# Designing a minibinder against a Leptospira acyltransferase

The target is an acyltransferase from Leptospira.

Target sequence: MGRLYLYGADGEIRIGNDCSINTNVVVGGSGGLISIGNDVLIGPNVVLRTADHGTELGELMRKQRHKRGTIIIEDDVWIASNVVVTKDVKISVGSVIAAGAVVTRDTEPYSVNAGIPAKKIGMRRK

Starting minibinder: HHGGRELRFELDLSRPDEVIVRPHLSPSEDPPTDEEVLDQIREIARRIRRAGRESRVMATLQLLLAVAQEAFPDLDLAAVERVRREFQ

Predicted complex (target, then binder):
Amino acid sequence: MGRLYLYGADGEIRIGNDCSINTNVVVGGSGGLISIGNDVLIGPNVVLRTADHGTELGELMRKQRHKRGTIIIEDDVWIASNVVVTKDVKISVGSVIAAGAVVTRDTEPYSVNAGIPAKKIGMRRK
Amino acid sequence: HHGGRELRFELDLSRPDEVIVRPHLSPSEDPPTDEEVLDQIREIARRIRRAGRESRVMATLQLLLAVAQEAFPDLDLAAVERVRREFQ
């Protein structure tokens, strides 16, 4: 049987202070940048995907190059359980991502975001 | 046994305000055992602690275990949990 080699990309993970990262977090699509600021809370079963397959017509997707990117999680962010974050997303300072959301676009600072795809549903309250 | 692949982590502590880890997954004719992978992660956690950056030890550990579990789906989960408990 021929071997399939999956090269782990030359990715990078940067981690600030006082983060709490829970169990069963998946870092997928290796080879991108994951940057995590300070005082970040990441709940269980969160998926951080830094890469996608190419989807151009005319070639099988399994043969297309991965498109790699970044995930930036700024300070004081709370990502609740079972969230998926896709590549090239900035979760801005103070954002809350509700459980089960799929985050495909940047969030606004101090926003509360939910759903598939995630949308702002409010702001953090005083 | 990990299917002809090797996972190595490069730790970069040159900046005082962050911990940087660079995973490298490559083909290997002599792939590591579960314990060899987990020992590498233990050593990274110890290096962070020895550098006086205690607040980053557990968060870094959790992310490295996540990377290892993604790279090696058959990684012994009981062994993973023992590593996690060692640093709690």
């Amino acid at each position: 049987m021929g071997r399939l080699y999956l090269y782990g990309a030359d990715g990078e993970i940067r981690i600030g202070n006082d983060c709490s990262i829970n169990t069963n977090v998946v870092v997928g699509g290796s080879g991108g940048l994951i940057s995590i600021g300070n005082d970040v809370l990441i709940g269980p079963n969160v998926v951080l995907r830094t890469a996608d397959h190419g989807t151009e017509l005319g070639e099988l997707m399994r043969k297309q190059r991965h498109k790699r990117g970044t995930i930036i999680i700024e300070d004081d962010v709370w990502i609740a359980s079972n969230v998926v974050v896709t590549k090239d997303v900035k979760i801005s300072v103070g954002s809350v991502i509700a459980a089960g959301a799929v985050v495909t676009r940047d969030t606004e600072p101090y926003s509360v975001n939910a759903g598939i795809p995630a949308k702002k549903i409010g702001m953090r309250r005083k | 046994h990990h299917g002809g692949r090797e996972l190595r982590f490069e730790l970069d502590l040159s900046r005082p305000d962050e911990v940087i880890v660079r995973p490298h997954l490559s083909p290997s004719e002599d792939p590591p055992t579960d314990e060899e992978v987990l020992d590498q992660i233990r050593e990274i956690a110890r290096r962070i602690r020895r550098a006086g950056r205690e607040s980053r030890v557990m968060a870094t550990l959790q992310l490295l275990l996540a990377v290892a579990q993604e790279a090696f789906p058959d990684l012994d989960l009981a062994a993973v949990e023992r590593v996690r408990r060692e640093f709690q």

All structures and binding changes described here come from computer predictions of each variant's interface, not from measurements.

## A loop and the second strand

The first variant carries Glu29→Thr, in a binder loop that makes no steady contact with the target. The mutation is predicted to be neutral, and the starting design remains the template on which variants are built. Thr29 finds no lasting partner either, which probably explains the indifference.

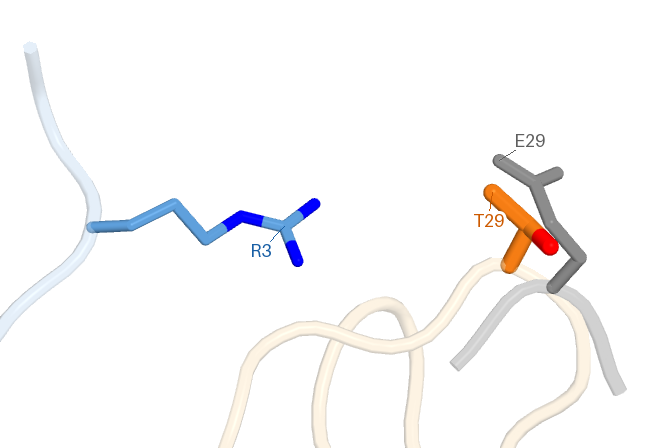
Glu29→Thr with the target's Arg3, showing the old side chain in gray, the new one in orange and target residues in blue. These views use one predicted model apiece and draw its polar contacts as dashes; only those that persist from model to model count as bonds in the text.

Val21→Leu changes the binder's second strand, where the valine forms a backbone hydrogen bond with the target's Ile13. This variant is predicted to bind more tightly and becomes the template. The backbone bond persists, while the binder's Leu63 gains contact with the target's Ile36 and its Thr60 loses contact with the target's Ile15. The longer side chain may help by adjusting how the binder's second helix settles against these hydrophobic residues.

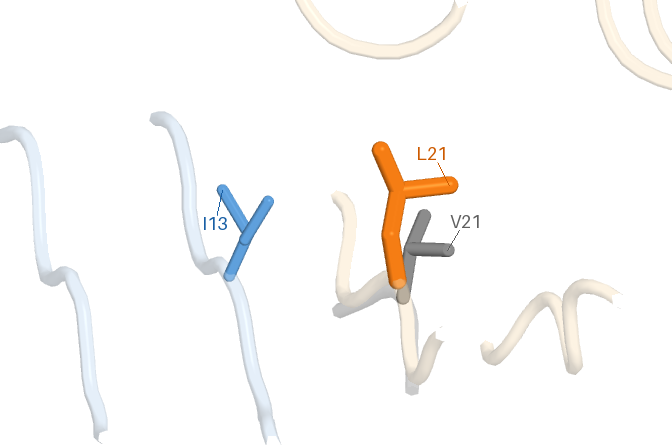
Val21→Leu beside the target's Ile13.

## The face of the second helix

Arg5→Pro and Ala59→Val come together. Arg5, in the binder's first strand, only grazes the target's Arg3 and Leu6, while Ala59, in the second helix, rests on the target's Cys19 and Ile21. Predicted binding is about the same, and neither mutation is kept. Pro5 has no steady contact. Val59 adds the target's Ile15 to its partners, but the binder's Leu63 loses the target's Ile36, so gain and loss may offset each other.

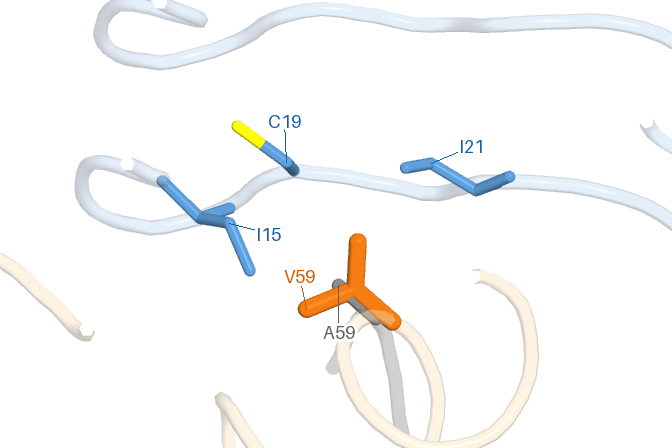
Ala59→Val among the target's Ile15, Cys19 and Ile21.

Farther along the helix, Glu70→Gln replaces a residue that lies against the target's Val27 and Gly28 and forms a salt bridge with its Arg49. The change is predicted to be neutral, so the glutamate stays. Uncharged Gln70 only brushes this patch, suggesting that the salt bridge contributes little.

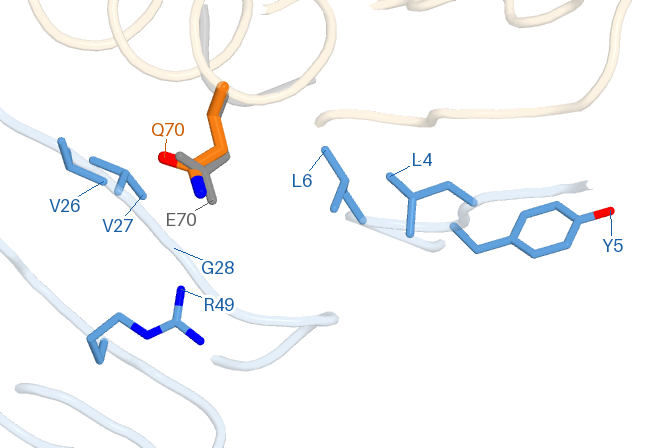
Glu70→Gln near the target's Val26, Val27, Gly28 and Arg49.

Next are Leu21→Trp and Leu63→Arg. The binder's Leu21 makes the backbone bond to the target's Ile13, and Leu63 nestles among the target's Ile15, Ile21 and Ile36. The pair is predicted to be strongly deleterious and is dropped. No reliable bound arrangement emerges. Tryptophan may be too bulky, and arginine would bring a charge into a greasy patch, but the two effects cannot be separated.

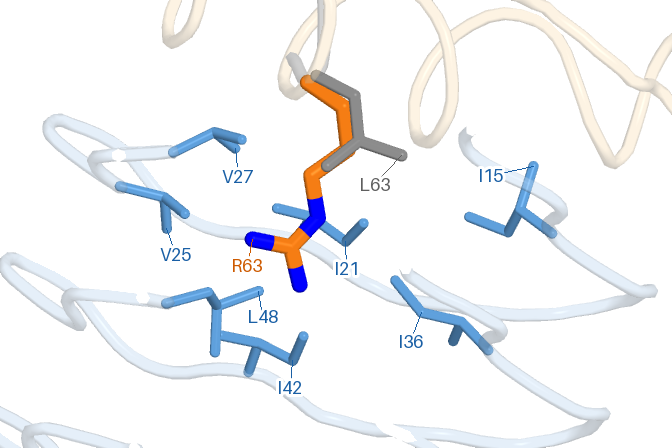
Leu63→Arg, laid onto the template's pose, with the target's Ile15, Ile21 and Ile36.

## The ends of the strand and the helical side

Glu18→Leu and Pro23→Ile flank the binder's pairing with the target's strand. Glu18, in a loop, forms a salt bridge with the target's Arg14, while Pro23 lightly touches the target's Gly8, Ala9, Gly11 and Glu12. The variant is predicted to bind more tightly, and both mutations enter the template.

Leu18 gives up the salt bridge and only skims the target's Ile15 and Gly16. Ile23 forms a backbone hydrogen bond with the target's Gly11 and packs against Gly11 and Ile13. The binder's Leu21 and Leu63 now also touch that isoleucine, although Leu63 loses Ile36, and its His24 hydrogen-bonds to the target's Asp10. Proline lacks a backbone NH, so replacing it plausibly extends the strand pairing, though either mutation could contribute to the gain.

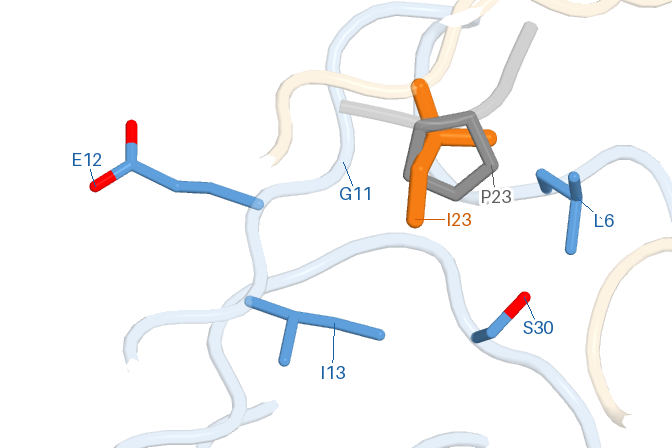
Pro23→Ile alongside the target's Gly11, Glu12 and Ile13.

Pro73→Asp alters a binder loop with no lasting target contact. Predicted binding holds steady, and the template is unchanged. Asp73 also stays clear of the target, so its charge probably has little to act on.

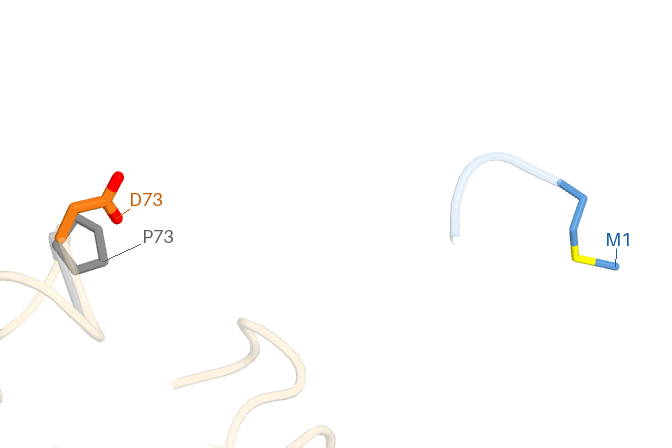
Pro73→Asp with the target's Met1.

In the second helix, Arg56→Leu replaces a side chain that lies across the target's Gly16 and Asn17 and hydrogen-bonds to the latter. The mutation is predicted to be neutral and is not adopted. Leu56 loses the hydrogen bond but touches the target's Ile15 as well as Gly16 and Asn17, and the binder's Leu63 regains the target's Ile36. Extra packing may make up for the lost bond.

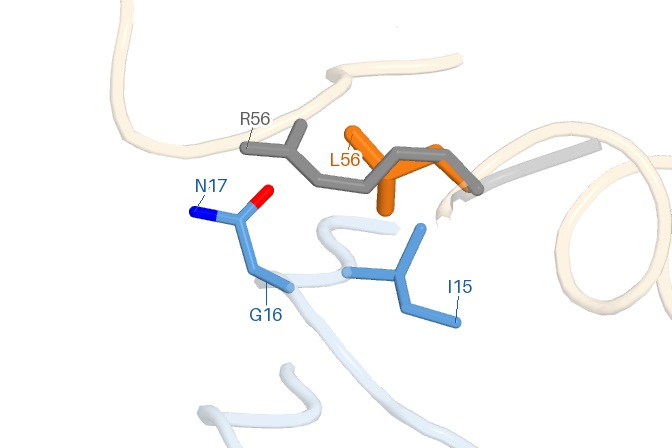
Arg56→Leu against the target's Ile15, Gly16 and Asn17.

Arg84→Glu reverses a charge in the binder's third helix. Arg84 touches the target's Thr23 in the starting design but has no steady contact in the current template. The variant is predicted to bind much more weakly, so arginine stays. Glu84 makes no steady contact either, and the binder's Gln62 loses its hydrogen bond to the backbone of the target's Ile21. The effect may be indirect, since the contacts at position 84 do not explain it.

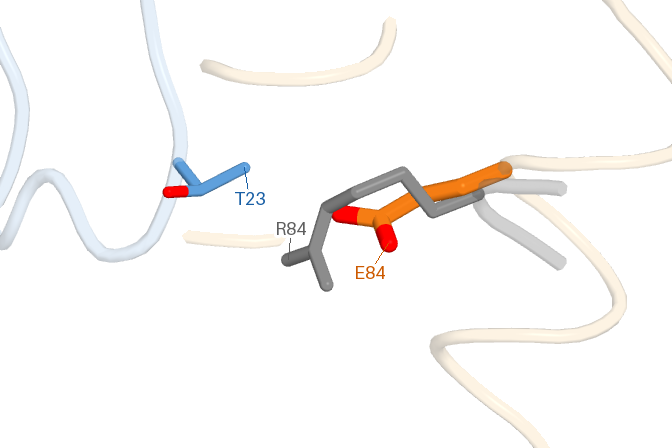
Arg84→Glu near the target's Thr23.

## Where strand and helix meet the target

Arg22→Glu reverses a charge on the second strand, where the arginine leans on the target's Glu12 and forms a salt bridge with it. This mutation is predicted to be strongly deleterious and is discarded. The complex no longer has a dependable modelled pose. The likely cause is that an attraction has become a repulsion between acidic side chains, right beside the backbone pairing.

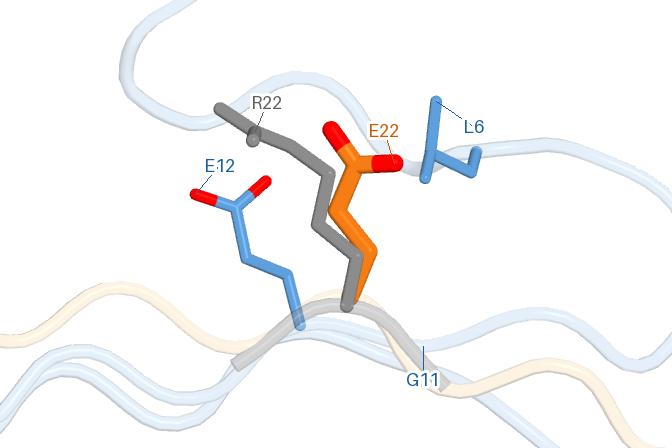
Arg22→Glu with the target's Leu6, Gly11 and Glu12.

Val19→Leu and Arg56→Lys are both conservative swaps. The binder's Val19 packs against the target's Ile15 and shares a backbone hydrogen bond with it, while Arg56 meets the target's Gly16 and Asn17. Together they are predicted to be neutral, and neither is carried forward. Both new residues reproduce the old contacts, including the hydrogen bond to Asn17, which fits the unchanged outcome.

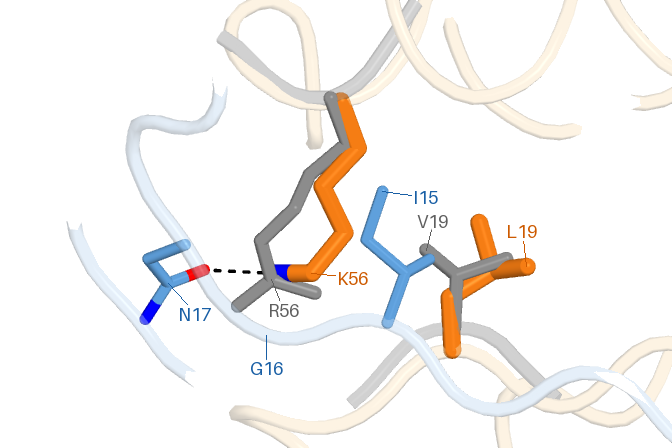
Val19→Leu and Arg56→Lys beside the target's Ile15, Gly16 and Asn17.

Ala59→Leu and Glu70→Asp both alter the second helix, where Ala59 sits on the target's Cys19 and Ile21 and Glu70 touches its Gly28. Predicted binding is far weaker, and the template stands. There is no trustworthy pose to inspect. Leucine may overfill a space that accepts alanine or valine, and aspartate is shorter than glutamate and less comfortable in a helix. Either could be responsible.

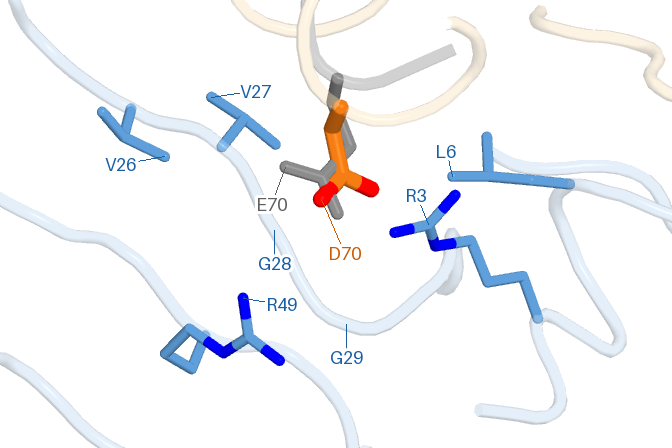
Glu70→Asp near the target's Val27, Gly28 and Arg49.

## The loop before the strand

His2→Asn is paired with Leu18→Glu, which restores the starting residue. The binder's His2 has no steady target contact, and Leu18 just grazes the target's Ile15 and Gly16. The variant is predicted to bind more weakly and is set aside. Glu18 recovers its salt bridge with the target's Arg14, but the binder's Arg22 now lies close to that same positive charge, which may cancel the benefit. Asn2 makes no steady contact, so position 18 is the likelier cause, though it is not tested alone.

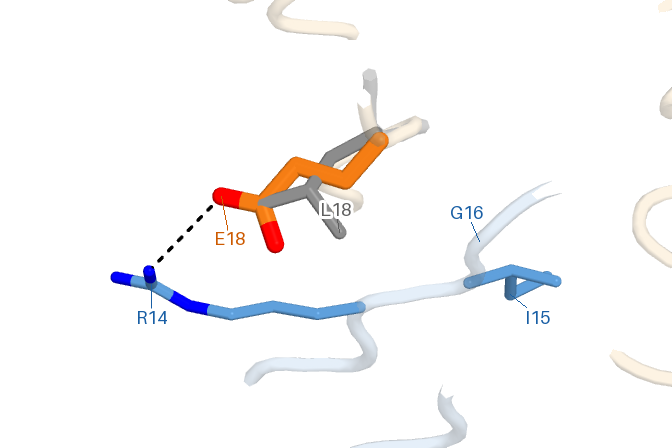
Leu18→Glu with the target's Arg14, Ile15 and Gly16.

Leu18→Met comes with Ala59→Glu, changing both that lightly engaged loop residue and the alanine on the target's Cys19 and Ile21. The combination is predicted to be strongly deleterious, and neither mutation is kept. Met18 packs against the target's Arg14. Glu59 touches the target's Ile15 and hydrogen-bonds to the backbone of Cys19, while the binder's Gln62 loses its bond to the target's Ile21. A larger, charged residue in this snug, nonpolar spot is a plausible cause, although the methionine cannot be ruled out.

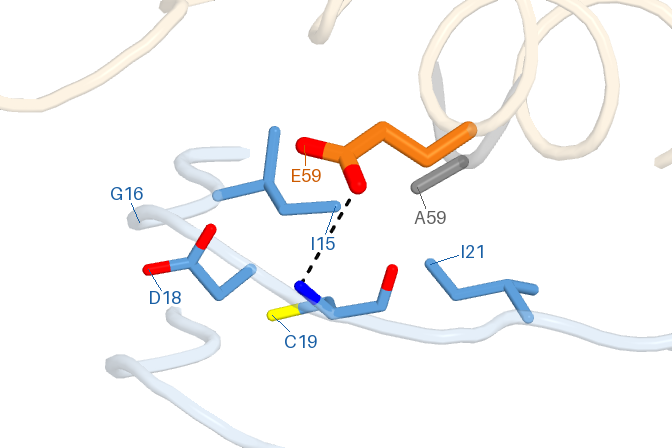
Ala59→Glu among the target's Ile15, Cys19 and Ile21.

Leu18→Val shortens the side chain that skims the target's Ile15 and Gly16. It is predicted to be neutral, and leucine remains. Val18 packs against the target's Arg14 and Ile15, but closer contact at this edge of the interface apparently adds little.

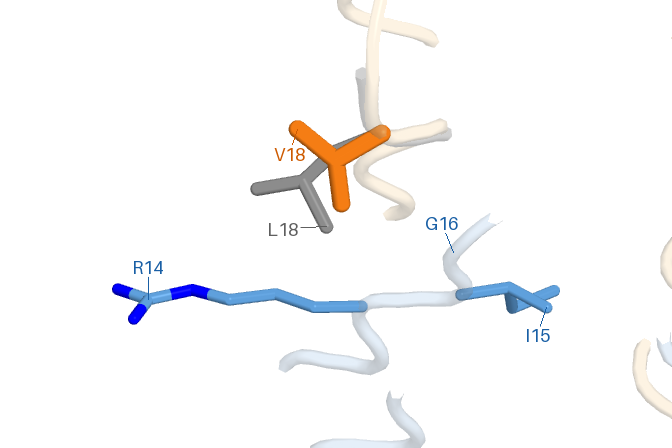
Leu18→Val next to the target's Arg14, Ile15 and Gly16.

## Around the target's Ile13 to Asn17

Arg56→Met replaces the arginine that covers the target's Gly16 and Asn17 and hydrogen-bonds to Asn17. This variant is predicted to bind much more tightly and becomes the template. Met56 keeps the packing without the hydrogen bond, and the binder's Leu63 again reaches the target's Ile36. An uncharged, unbranched chain may fit this loop better. Yet leucine also removes the charge and restores the Ile36 contact with no predicted benefit, so the contacts do not explain the size of the gain.

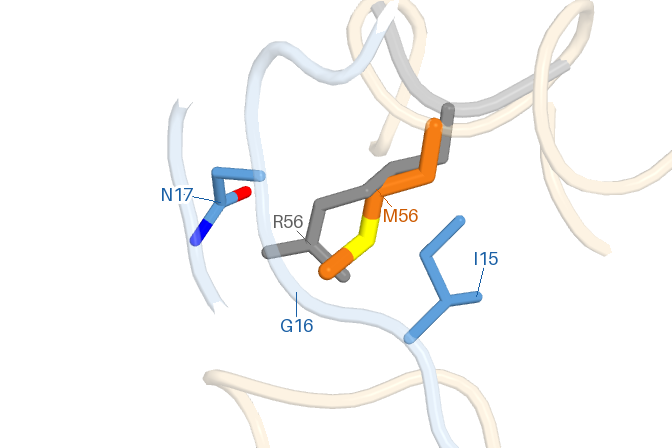
Arg56→Met over the target's Ile15, Gly16 and Asn17.

Leu21→Ile changes the branching of the binder residue that both packs against the target's Ile13 and bonds to its backbone. Predicted binding is about the same, so leucine is retained. The isoleucine keeps the backbone bond but loses the packing. Elsewhere, the binder's Ser55 gains a backbone bond to the target's Asp18 and its Ala66 loses the target's Val27, changes that may roughly balance.

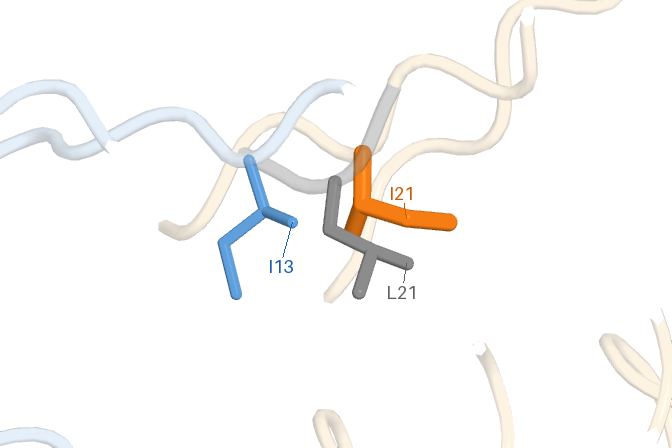
Leu21→Ile beside the target's Ile13.

Leu18→Ile revisits the binder's light contact with the target's Ile15 and Gly16. This mutation is predicted to be neutral and is not taken up. Ile18 leans on the target's Arg14 instead. As with valine, the exact shape of a branched hydrophobic side chain seems to matter little here.

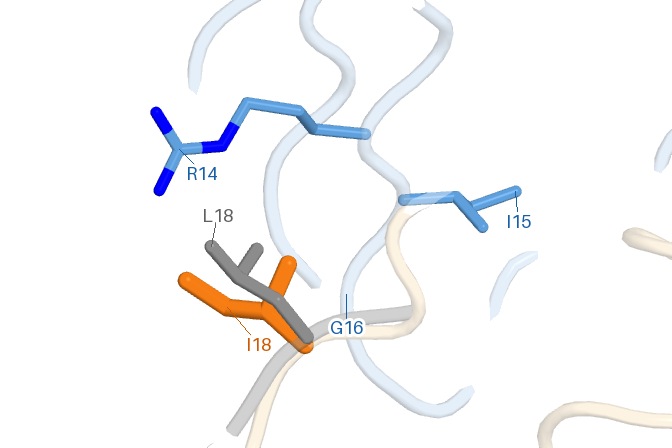
Leu18→Ile with the target's Arg14, Ile15 and Gly16.

Met56→Asn puts a short polar side chain in place of the methionine lying on the target's Gly16 and Asn17. The variant is predicted to bind about as tightly, and methionine stays. Asn56 hydrogen-bonds to the target's Asn17 and to the backbone of Gly16. Polar bonds can apparently substitute for packing, so hydrophobicity is not what this position requires.

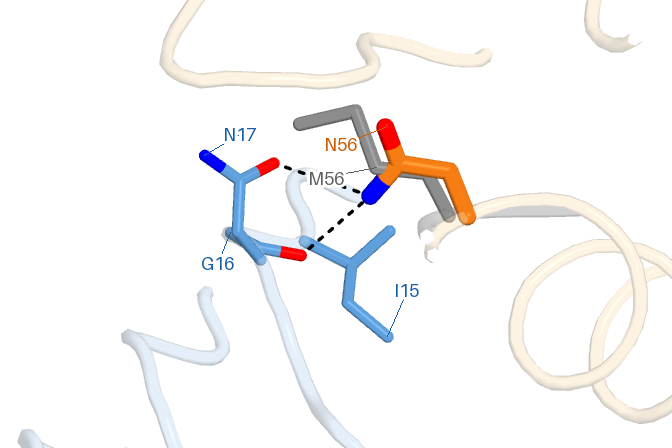
Met56→Asn near the target's Ile15, Gly16 and Asn17.

## What this target wants from a binder

The best design carries Glu18→Leu, Val21→Leu, Pro23→Ile and Arg56→Met. It has a confidently modelled interface and is predicted to bind much more tightly than the starting design.

Final sequence: HHGGRELRFELDLSRPDLVILRIHLSPSEDPPTDEEVLDQIREIARRIRRAGRESMVMATLQLLLAVAQEAFPDLDLAAVERVRREFQ

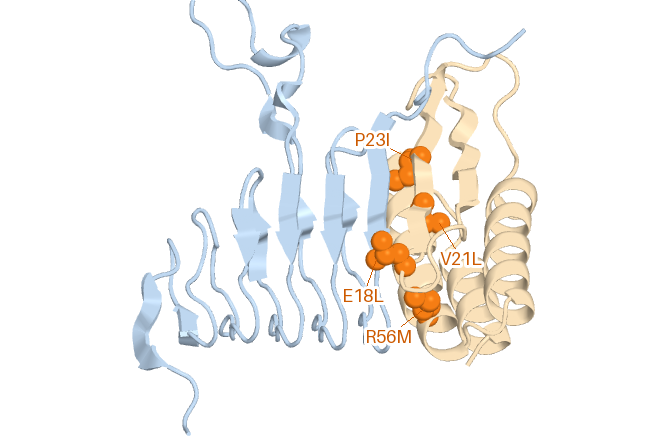
The final complex, with the target in pale blue, the binder in pale orange and side chains that differ from the start as orange spheres.

The predictions favor a binder that pairs a strand with the target's and lays a helix alongside it. Binder positions 19, 21 and 23 form backbone hydrogen bonds with the target's Ile15, Ile13 and Gly11. Medium-sized hydrophobic side chains suit them: valine or leucine at 19, leucine or isoleucine at 21, and isoleucine at 23. Arg22 supplies a positive partner for the target's Glu12, and leucine, valine and isoleucine serve equally well at position 18.

On the binder's helix, the predictions favor methionine or asparagine at 56, facing the target's Gly16 and Asn17, and a small nonpolar residue at 59, against its Cys19. Leu63 occupies the patch formed by the target's Ile13, Ile15, Ile21 and Ile36. The binder's Ser55 and Gln62 add hydrogen bonds, and its Ala66 and Val67 cover the target's Val27. Position 70 accepts glutamine as well as glutamate, so its salt bridge looks optional.

The clearest things to avoid are glutamates at binder positions 22 and 84, each predicted to be strongly deleterious alone. Tryptophan at 21, arginine at 63, leucine or glutamate at 59, aspartate at 70 and glutamate at 18 also call for caution, though the evidence against them comes from paired mutations.